# Side-chain preferences of a nanobody against a bacterial DUF1048 domain-containing protein

The site on this bacterial DUF1048 domain-containing protein poses a problem of mixed chemistry. Its largely helical surface places carboxylates and amides beside aliphatic and aromatic side chains, so a binder must cover nonpolar surface while compensating any polar groups it removes from water. Structures and outcomes alike are computed rather than measured, with each effect on binding judged from a predicted interface.

Target sequence: MGTEPGEQKNRYLRYLEVVTGSFEEKRRYRQCKERIERLPHDYRTAVEALQRYMQHFGPDQSESLVTMLEDLTDLFEQSTADGIPLREVVGEDPVEFAETFLRNYPGGSWIRRERDRLTKAIDRVTGGMQ

Starting nanobody (VHH): QVQLQESGGGLVQPGGSLRLSCAASGFISSSSVDSWVRQAPGEGREWVSDIRLGDGSTFYADSVKGRFTIARDNVKNTLYLLMDSLKSDDTAVYYCARAFWLSKRGVRFFIHWGQGTQVTVSS

Modelled complex:
């Protein structure tokens, strides 16, 4: 039943469904993509990299994910309008910026919590002094 | 580069006073908000106070209103929290943070945090 053109279209539609979940969420997501495309090149590159990181390590629910992407887009649009240099927005450590951004959302710091659990488990069995 | 470093914490008796400082380097815009947020042992982070850098407006959590004062020296790029009439339940690690005001949603959005300074109020 699937053709190669239909399979590629179906993969795009499944991506939208996974990301947004509802018609309204899909619309909000598309609007964010359009806004991001209008940013200056360096800001656009940064937002896209941050979006990729946060989609892997951020909220699971589609509503929270869409809200997060809207907030990220808002921040960078306002920063561009205010003339704030990109490095001043993100700081020296983009991963730390992303992790800090994620703390604004329920469940947004789960990877940090798992990293802490691993460290504590190893420290407990080794005495933490080794 | 936005860098935040707190100081001025310590041990104080109930009813006492402390002044916290935060060296807050980096870019400031009209949408910037500097904040104090505290975390008691075993608790989540609790917002304490804001100062909006665009117009100097100040805001306080109900639990500290009338006892704490937020201020910023824009020449020295230093944020302050003047704490009076301290109570034992003010014991916490106090963080300064840089936030961005997201006008479309009407919320403060924390983007950078300091390392924290300990305040202990005990008799």
């Amino acid at each position: 039943m699937g053709t190669e053109p239909g399979e590629q279209k179906n993969r795009y539609l499944r991506y939208l469904e996974v990301v947004t979940g509802s018609f309204e969420e899909k619309r909000r997501y598309r609007q964010c993509k359009e806004r991001i495309e209008r940013l200056p090149h360096d800001y656009r590159t940064a937002v896209e990299a941050l979006q990729r990181y946060m989609q892997h390590f951020g909220p699971d629910q589609s509503e929270s994910l869409v809200t997060m992407l809207e907030d990220l887009t808002d921040l960078f649009e306002q920063s561009t309008a205010d003339g704030i240099p990109l490095r001043e927005v993100v700081g020296e450590d983009p991963v730390e910026f992303a992790e800090t951004f994620l703390r604004n959302y329920p469940g947004g710091s789960w990877i940090r919590r798992e990293r802490d659990r691993l460290t504590k488990a190893i420290d407990r069995v080794t005495g933490g002094m080794q | 580069q936005v860098q935040l470093q707190e100081s001025g914490g310590g041990l104080v008796q109930p009813g006492g006073s402390l002044r916290l400082s935060c060296a807050a380097s980096g870019f400031i815009s009209s949408s910037s908000v500097d904040s104090w947020v505290r975390q008691a042992p075993g608790e989540g982070r609790e917002w304490v106070s804001d100062i909006r850098l665009g117009d100097g407006s100040t805001f306080y959590a109900d639990s500290v209103k009338g006892r704490f004062t937020i201020a910023r020296d824009n020449v020295k790029n230093t944020l302050y929290l003047l704490m009076d009439s301290l109570k034992s339940d003010d014991t916490a690690v106090y963080y300064c943070a840089r936030a961005f005001w997201l006008s479309k949603r009407g919320v403060r959005f924390f983007i950078h945090w300091g390392q924290g300074t300990q305040v202990t109020v005990s008799s």

Numbering is sequential along each chain and follows no antibody scheme. In the starting model, the binder's CDR1 lies near target Asp82, Ile84 and Glu88, while CDR3 spans target Asp71, Asp74, Leu75, Phe97 and Phe101. All mutations are in the binder. Each variant is made from, and compared with, the template, meaning the best design up to that point.

Variant 1. F109N replaces a CDR3 phenylalanine that rests against target Phe101, Asn104 and Tyr105. Predicted affinity falls, and the starting design remains the template. The variant cannot be placed reliably on the target. A small polar amide is probably a poor substitute for a hydrocarbon group beside two aromatic rings.

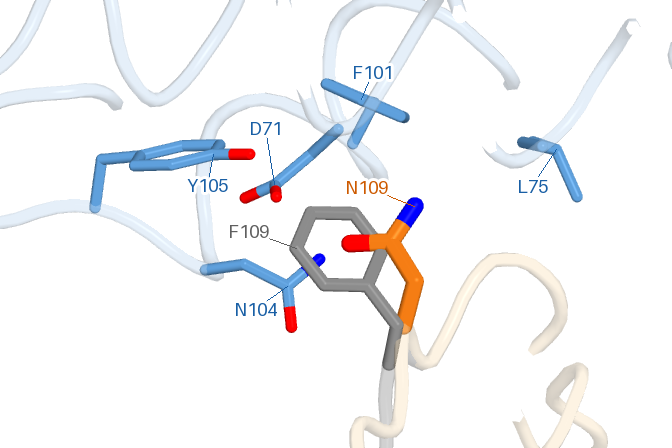
F109N is overlaid on the template's pose, with the old side chain gray, the new one orange and target residues, including Phe101, Asn104 and Tyr105, blue. The close-ups each come from a single predicted structure, whose polar contacts are dashed; only those that persist from model to model count as bonds in the text.

Variant 2. F109Y adds a hydroxyl to the same ring, next to target Phe101, Asn104 and Tyr105. The variant underperforms in silico and is set aside. Again no dependable binding geometry emerges. Aromatic character alone appears insufficient, and the added length or polarity may be hard to accommodate.

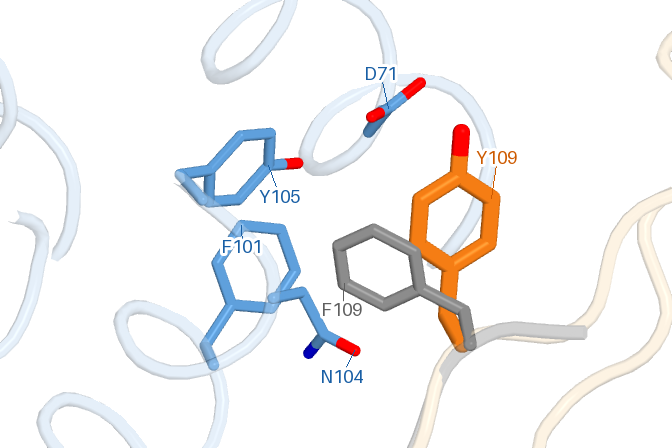
F109Y is superimposed on the template's pose beside target Asp71, Phe101, Asn104 and Tyr105.

Variant 3. S29Y enlarges a CDR1 serine that touches target Asp82 and Ile84. Predicted affinity is essentially unchanged, so the serine stays. Tyr29 keeps only the Ile84 contact, and binder His112 loses its hydrogen bond to the backbone of target Val89. The ring seems to be tolerated without offering a net benefit.

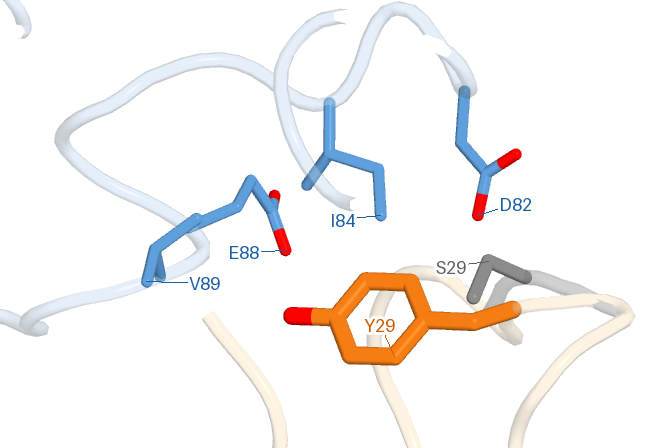
S29Y is shown with target Asp82, Ile84, Glu88 and Val89.

Variant 4. L102N puts an amide in place of a CDR3 leucine lying against target Asp71 and Leu75. Predicted affinity rises, and this variant becomes the template. Asn102 hydrogen-bonds to target Asp71 and Asp74, while binder Phe100 gains contact with Asp74. The likely explanation is that neighboring carboxylates are better served by a hydrogen-bond donor than by a hydrocarbon.

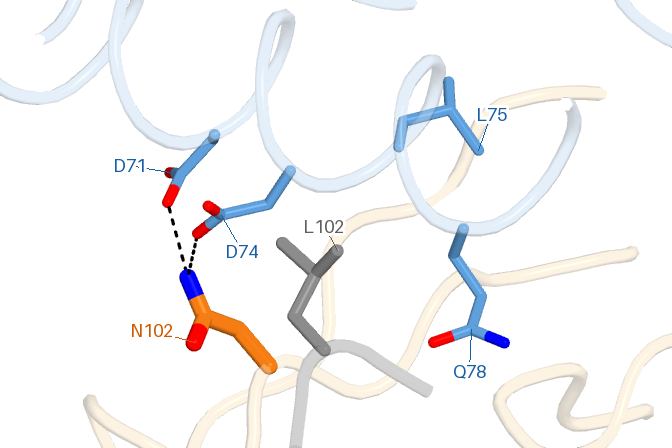
L102N is shown with target Asp71, Asp74, Leu75 and Gln78.

Variant 5. S29I changes a serine that, in this template, hydrogen-bonds to target Asp82 and touches Ile84. The variant is expected to be a weaker binder and is not kept. Ile29 finds no consistent partner. Binder Gln1 and Phe27 lose backbone hydrogen bonds to target Glu88, and Phe27 leaves Ile84, although binder Val2 and Arg98 gain contacts with target Gly91 and Glu88, respectively. Since the larger tyrosine is tolerated in the earlier template, branching near the backbone may matter more than size.

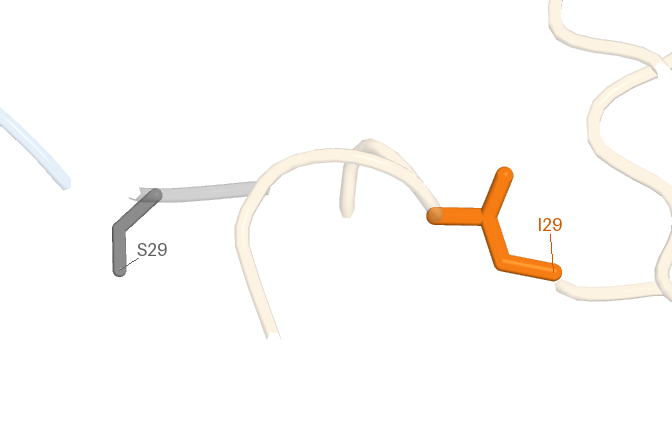
S29I is shown with the template laid onto the variant's pose and no target residue close enough to draw.

Variant 6. F110W enlarges a CDR3 aromatic residue whose backbone hydrogen-bonds to target Asn104. The variant performs about as well as the template in silico, and Phe110 is retained. Trp110 makes the same backbone bond, which suggests that either ring supports the local loop geometry.

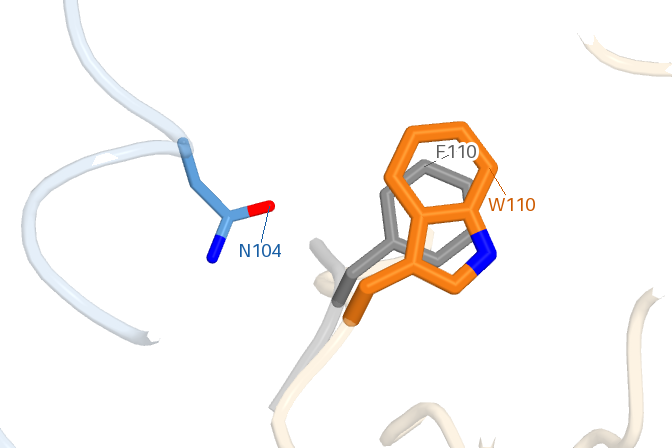
F110W appears beside target Asn104.

Variant 7. S103G removes a CDR3 side chain that has no persistent contact with the target. Predicted affinity holds steady, and the template is unchanged. Gly103 also lacks a regular partner, so the serine hydroxyl probably contributes little.

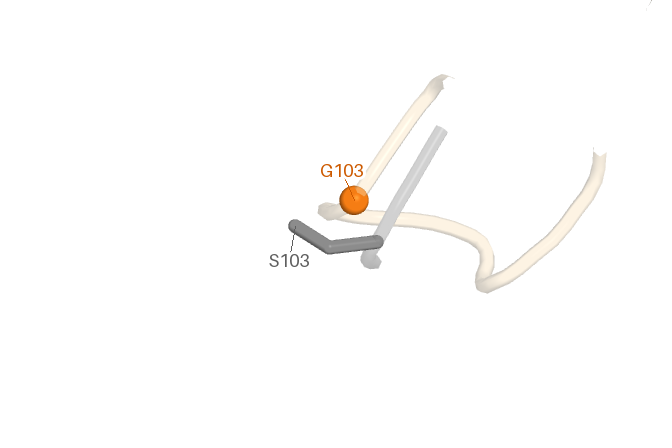
S103G is shown with no target residue near enough to include.

Variant 8. F100I substitutes a branched aliphatic group for a CDR3 ring that lies across target Asp74, Leu75 and Gln78. Predicted affinity falls sharply, and Phe100 stays. The resulting complex is too uncertain for contacts to be assigned. A broad, flat ring may cover this stretch of helix in a way that isoleucine cannot, despite its hydrophobicity.

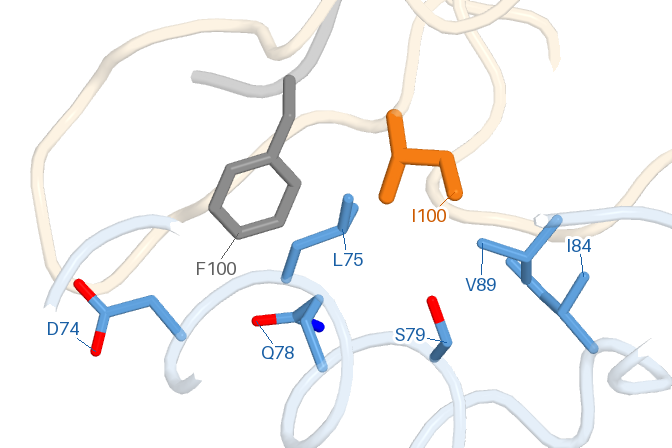
F100I is shown among target residues including Asp74, Leu75 and Gln78.

Variant 9. N102Q lengthens, by a methylene, the side chain that hydrogen-bonds to target Asp71 and Asp74. The variant outperforms the template in silico and replaces it. Gln102 bonds to the same aspartates, while binder Phe27 loses its backbone bond to target Glu88 and binder Arg105 loses its packing against target Asp71. These contacts do not explain the gain, although extra reach might allow better hydrogen-bond geometry.

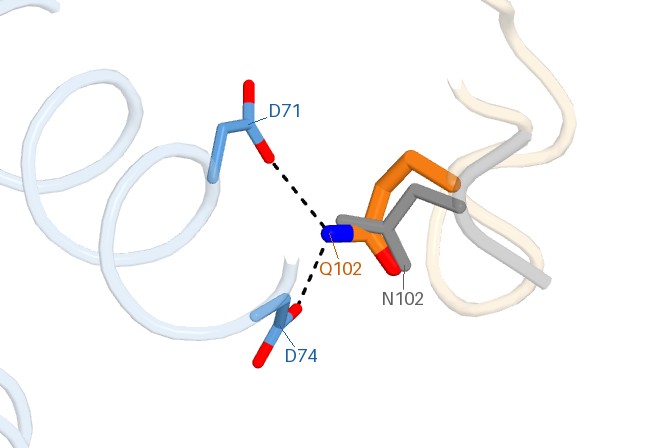
N102Q appears with target Asp71 and Asp74.

Variant 10. F109G deletes a side chain that now contacts target Asp71, Leu75, Phe101 and Asn104. A much weaker binder is expected, and the mutation is dropped. No reliable arrangement of the two chains is found. Glycine probably leaves nonpolar surface uncovered and may also loosen CDR3.

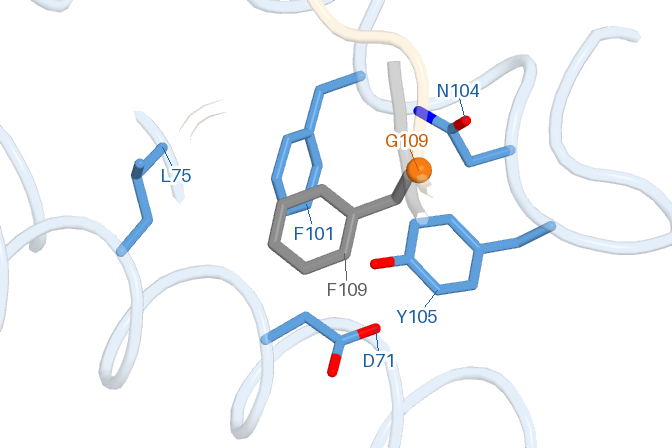
F109G is overlaid on the template's pose near target Asp71, Leu75, Phe101, Asn104 and Tyr105.

Variant 11. Q102T exchanges the amide bridging target Asp71 and Asp74 for a short, hydroxyl-bearing side chain. Predicted affinity falls, so Gln102 is kept. Thr102 bonds only to Asp74, although binder Phe27 regains its backbone bond to target Glu88. Together with the asparagine and glutamine results, this suggests that engaging both carboxylates matters.

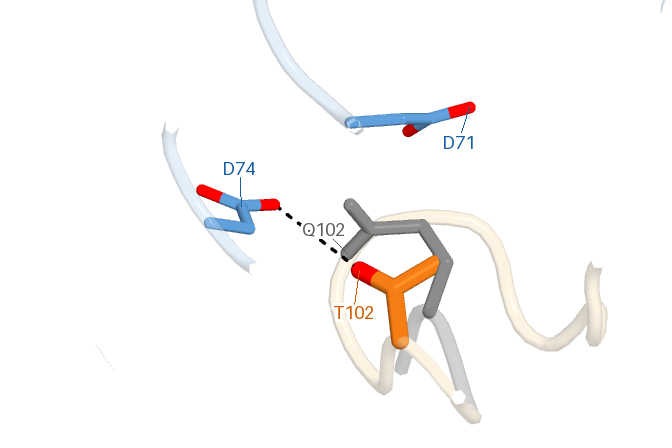
Q102T is shown beside target Asp71 and Asp74.

Variant 12. S30H introduces an imidazole at a CDR1 position whose backbone hydrogen-bonds to target Asp82. The variant underperforms in silico and is not carried forward. His30 only grazes Asp82, and binder Phe109 loses contact with target Leu75. In this template, the larger residue may keep CDR1 from settling against the aspartate.

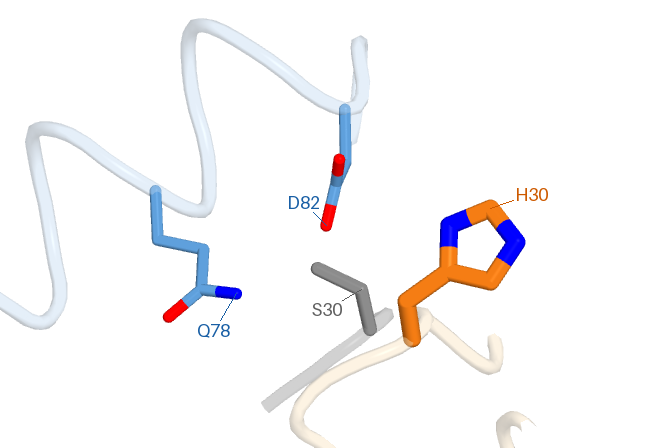
S30H is shown with target Gln78 and Asp82.

Variant 13. F100D places a carboxylate where the ring meets target Asp74, Leu75 and Gln78. Predicted affinity falls steeply, and the template stands. The binder shifts, Asp100 makes no lasting contact, and binder Gln102 loses its bond to target Asp71. New packing by binder Trp101 against target Leu75, and by binder Lys104 against target Asp74, does not compensate. Loss of the ring is a likely cause, as with isoleucine, perhaps compounded by repulsion from the nearby aspartates.

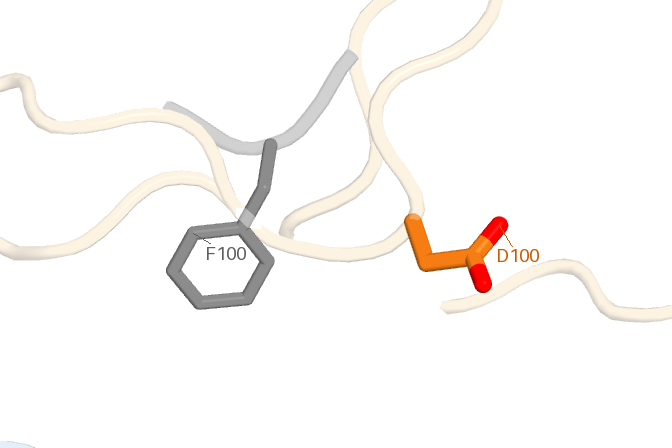
F100D is shown with the template superimposed on the variant's pose and no target residue within drawing range.

Variant 14. H112F replaces a CDR3 histidine that hydrogen-bonds to the backbone of target Val89. This variant is expected to be a far weaker binder, and His112 is retained. Its position on the target is uncertain. Phenylalanine supplies a ring without hydrogen-bonding nitrogens, so the imidazole's polar contact is plausibly what is missed.

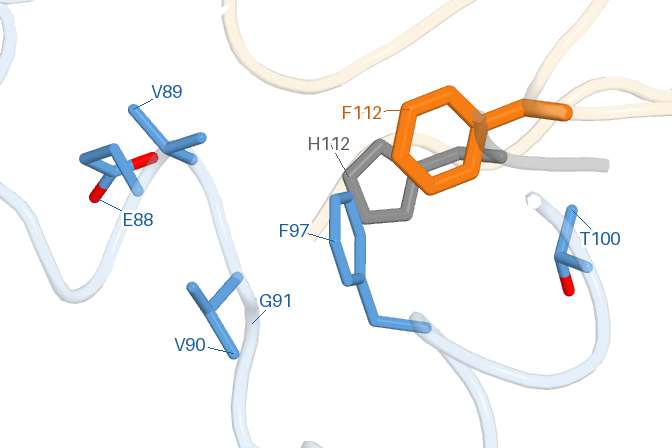
H112F appears among target residues including Val89, Val90 and Phe97.

Variant 15. F110Q puts a flexible polar side chain on the residue whose backbone bonds to target Asn104. It underperforms by a wide margin in silico and is discarded. The prediction gives no trustworthy complex, and the template's contacts do not explain the loss, since glutamine could offer the same backbone bond. Given that tryptophan is tolerated, a large ring here may help hold CDR3 in shape.

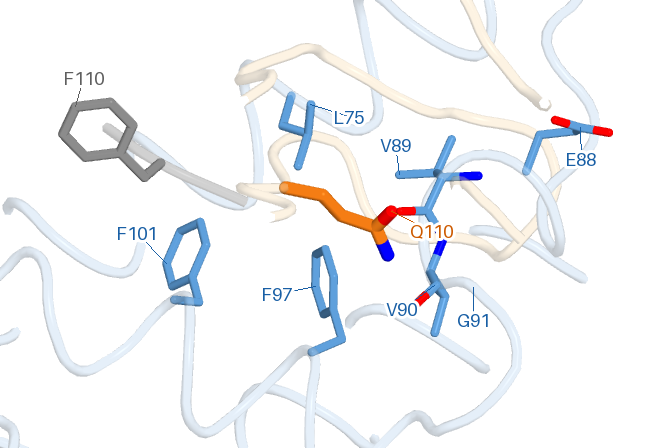
F110Q is laid onto the template's pose, with target residues including Leu75, Val89, Phe97 and Phe101.

Variant 16. K104R alters a CDR3 lysine that forms a salt bridge with target Asp74 and sits near the positive charge of target Arg35. Predicted affinity falls, and the lysine stays. Arg104 forms salt bridges with target Glu70, Asp71 and Asp74, while binder Ser30 loses its backbone bond to target Asp82 and binder Val2 gains one to target Glu88. The contacts give no clear reason for the decline, and additional salt bridges evidently need not improve a prediction.

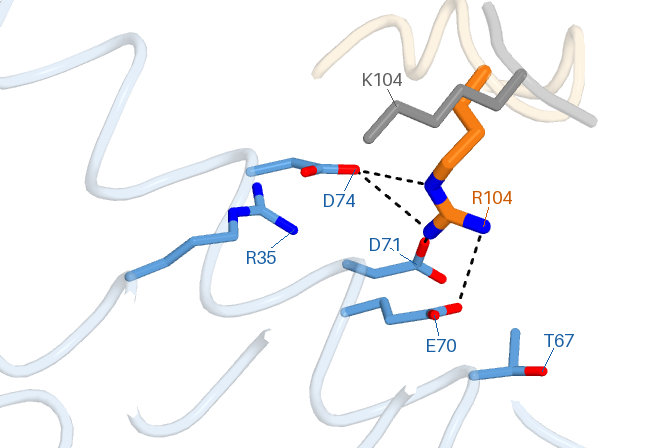
K104R is shown with target Arg35, Thr67, Glu70, Asp71 and Asp74.

Variant 17. F109I exchanges the ring contacting target Asp71, Leu75, Phe101 and Asn104 for a smaller, branched hydrocarbon. Predicted affinity rises sharply, and the variant becomes the template. Ile109 keeps these partners except Leu75. In CDR1, binder Ile28 now meets Leu75 and forms a backbone hydrogen bond to target Ser79, while binder Ser29 touches target Gln78. Binder Arg45 also no longer sits close to the like charge of target Arg103. A compact nonpolar group may preserve the packing that asparagine and glycine cannot supply, while letting the binder seat better than either aromatic ring allows.

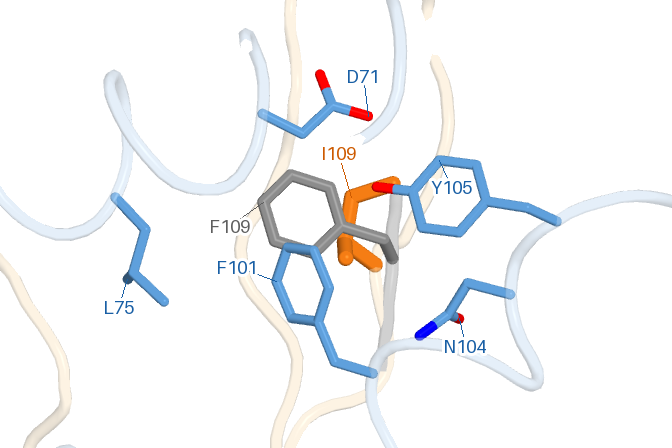
F109I is shown with target Asp71, Leu75, Phe101, Asn104 and Tyr105.

Variant 18. S30H is made in the Ile109 template, where Ser30 hydrogen-bonds to target Asp82 through both backbone and side chain. Predicted affinity is about the same, and the serine is kept. His30 preserves the backbone bond and both touches and hydrogen-bonds to target Gln78 and Asp82. The contrast with variant 12 suggests that tolerance of histidine depends on how CDR1 is seated.

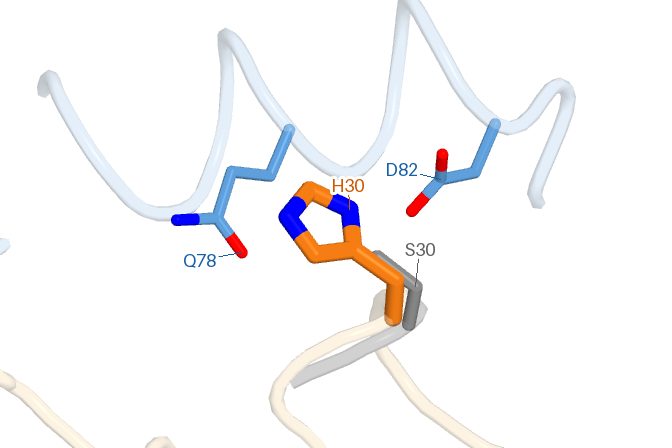
S30H in the Ile109 template appears beside target Gln78 and Asp82.

The best design overall is variant 17, which differs from the start by L102Q and F109I. It is expected to be a much stronger binder than the starting nanobody, and its interface is modelled with confidence.

Final sequence: QVQLQESGGGLVQPGGSLRLSCAASGFISSSSVDSWVRQAPGEGREWVSDIRLGDGSTFYADSVKGRFTIARDNVKNTLYLLMDSLKSDDTAVYYCARAFWQSKRGVRIFIHWGQGTQVTVSS

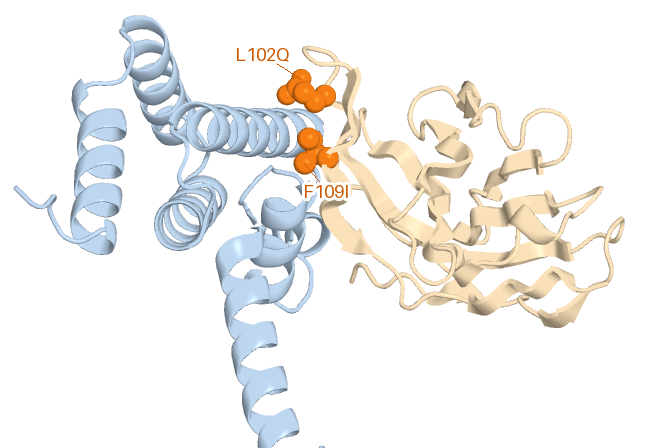
The whole final complex shows the target in pale blue and the binder in pale orange, with the side chains from L102Q and F109I as orange spheres.

Against this target, the predictions favor a CDR3 that combines well-fitted nonpolar groups with specific hydrogen bonds. They favor an aromatic ring at binder position 100, over target Asp74 and Leu75, and a compact hydrophobe, isoleucine, at 109 beside target Phe101 and Asn104. Position 102 does best with an amide, preferably glutamine, that reaches both target Asp71 and Asp74. Position 110 accepts either large aromatic residue tested, histidine suits 112 against the target's Val89 backbone, and lysine is preferred to arginine at 104. In CDR1, serines at 29 and 30 suffice to engage target Gln78 and Asp82. Binder Ile28, Arg105 and Ile111 also contact the target in the model, but their requirements are untested.

The predictions disfavor losing the ring at 100 or 110, placing glycine or a polar group at 109, using leucine or threonine in place of the amide at 102, and putting isoleucine at 29 or phenylalanine at 112. Added bulk in CDR1 brings no predicted gain in the variants tested, and its cost appears to depend on the rest of the interface.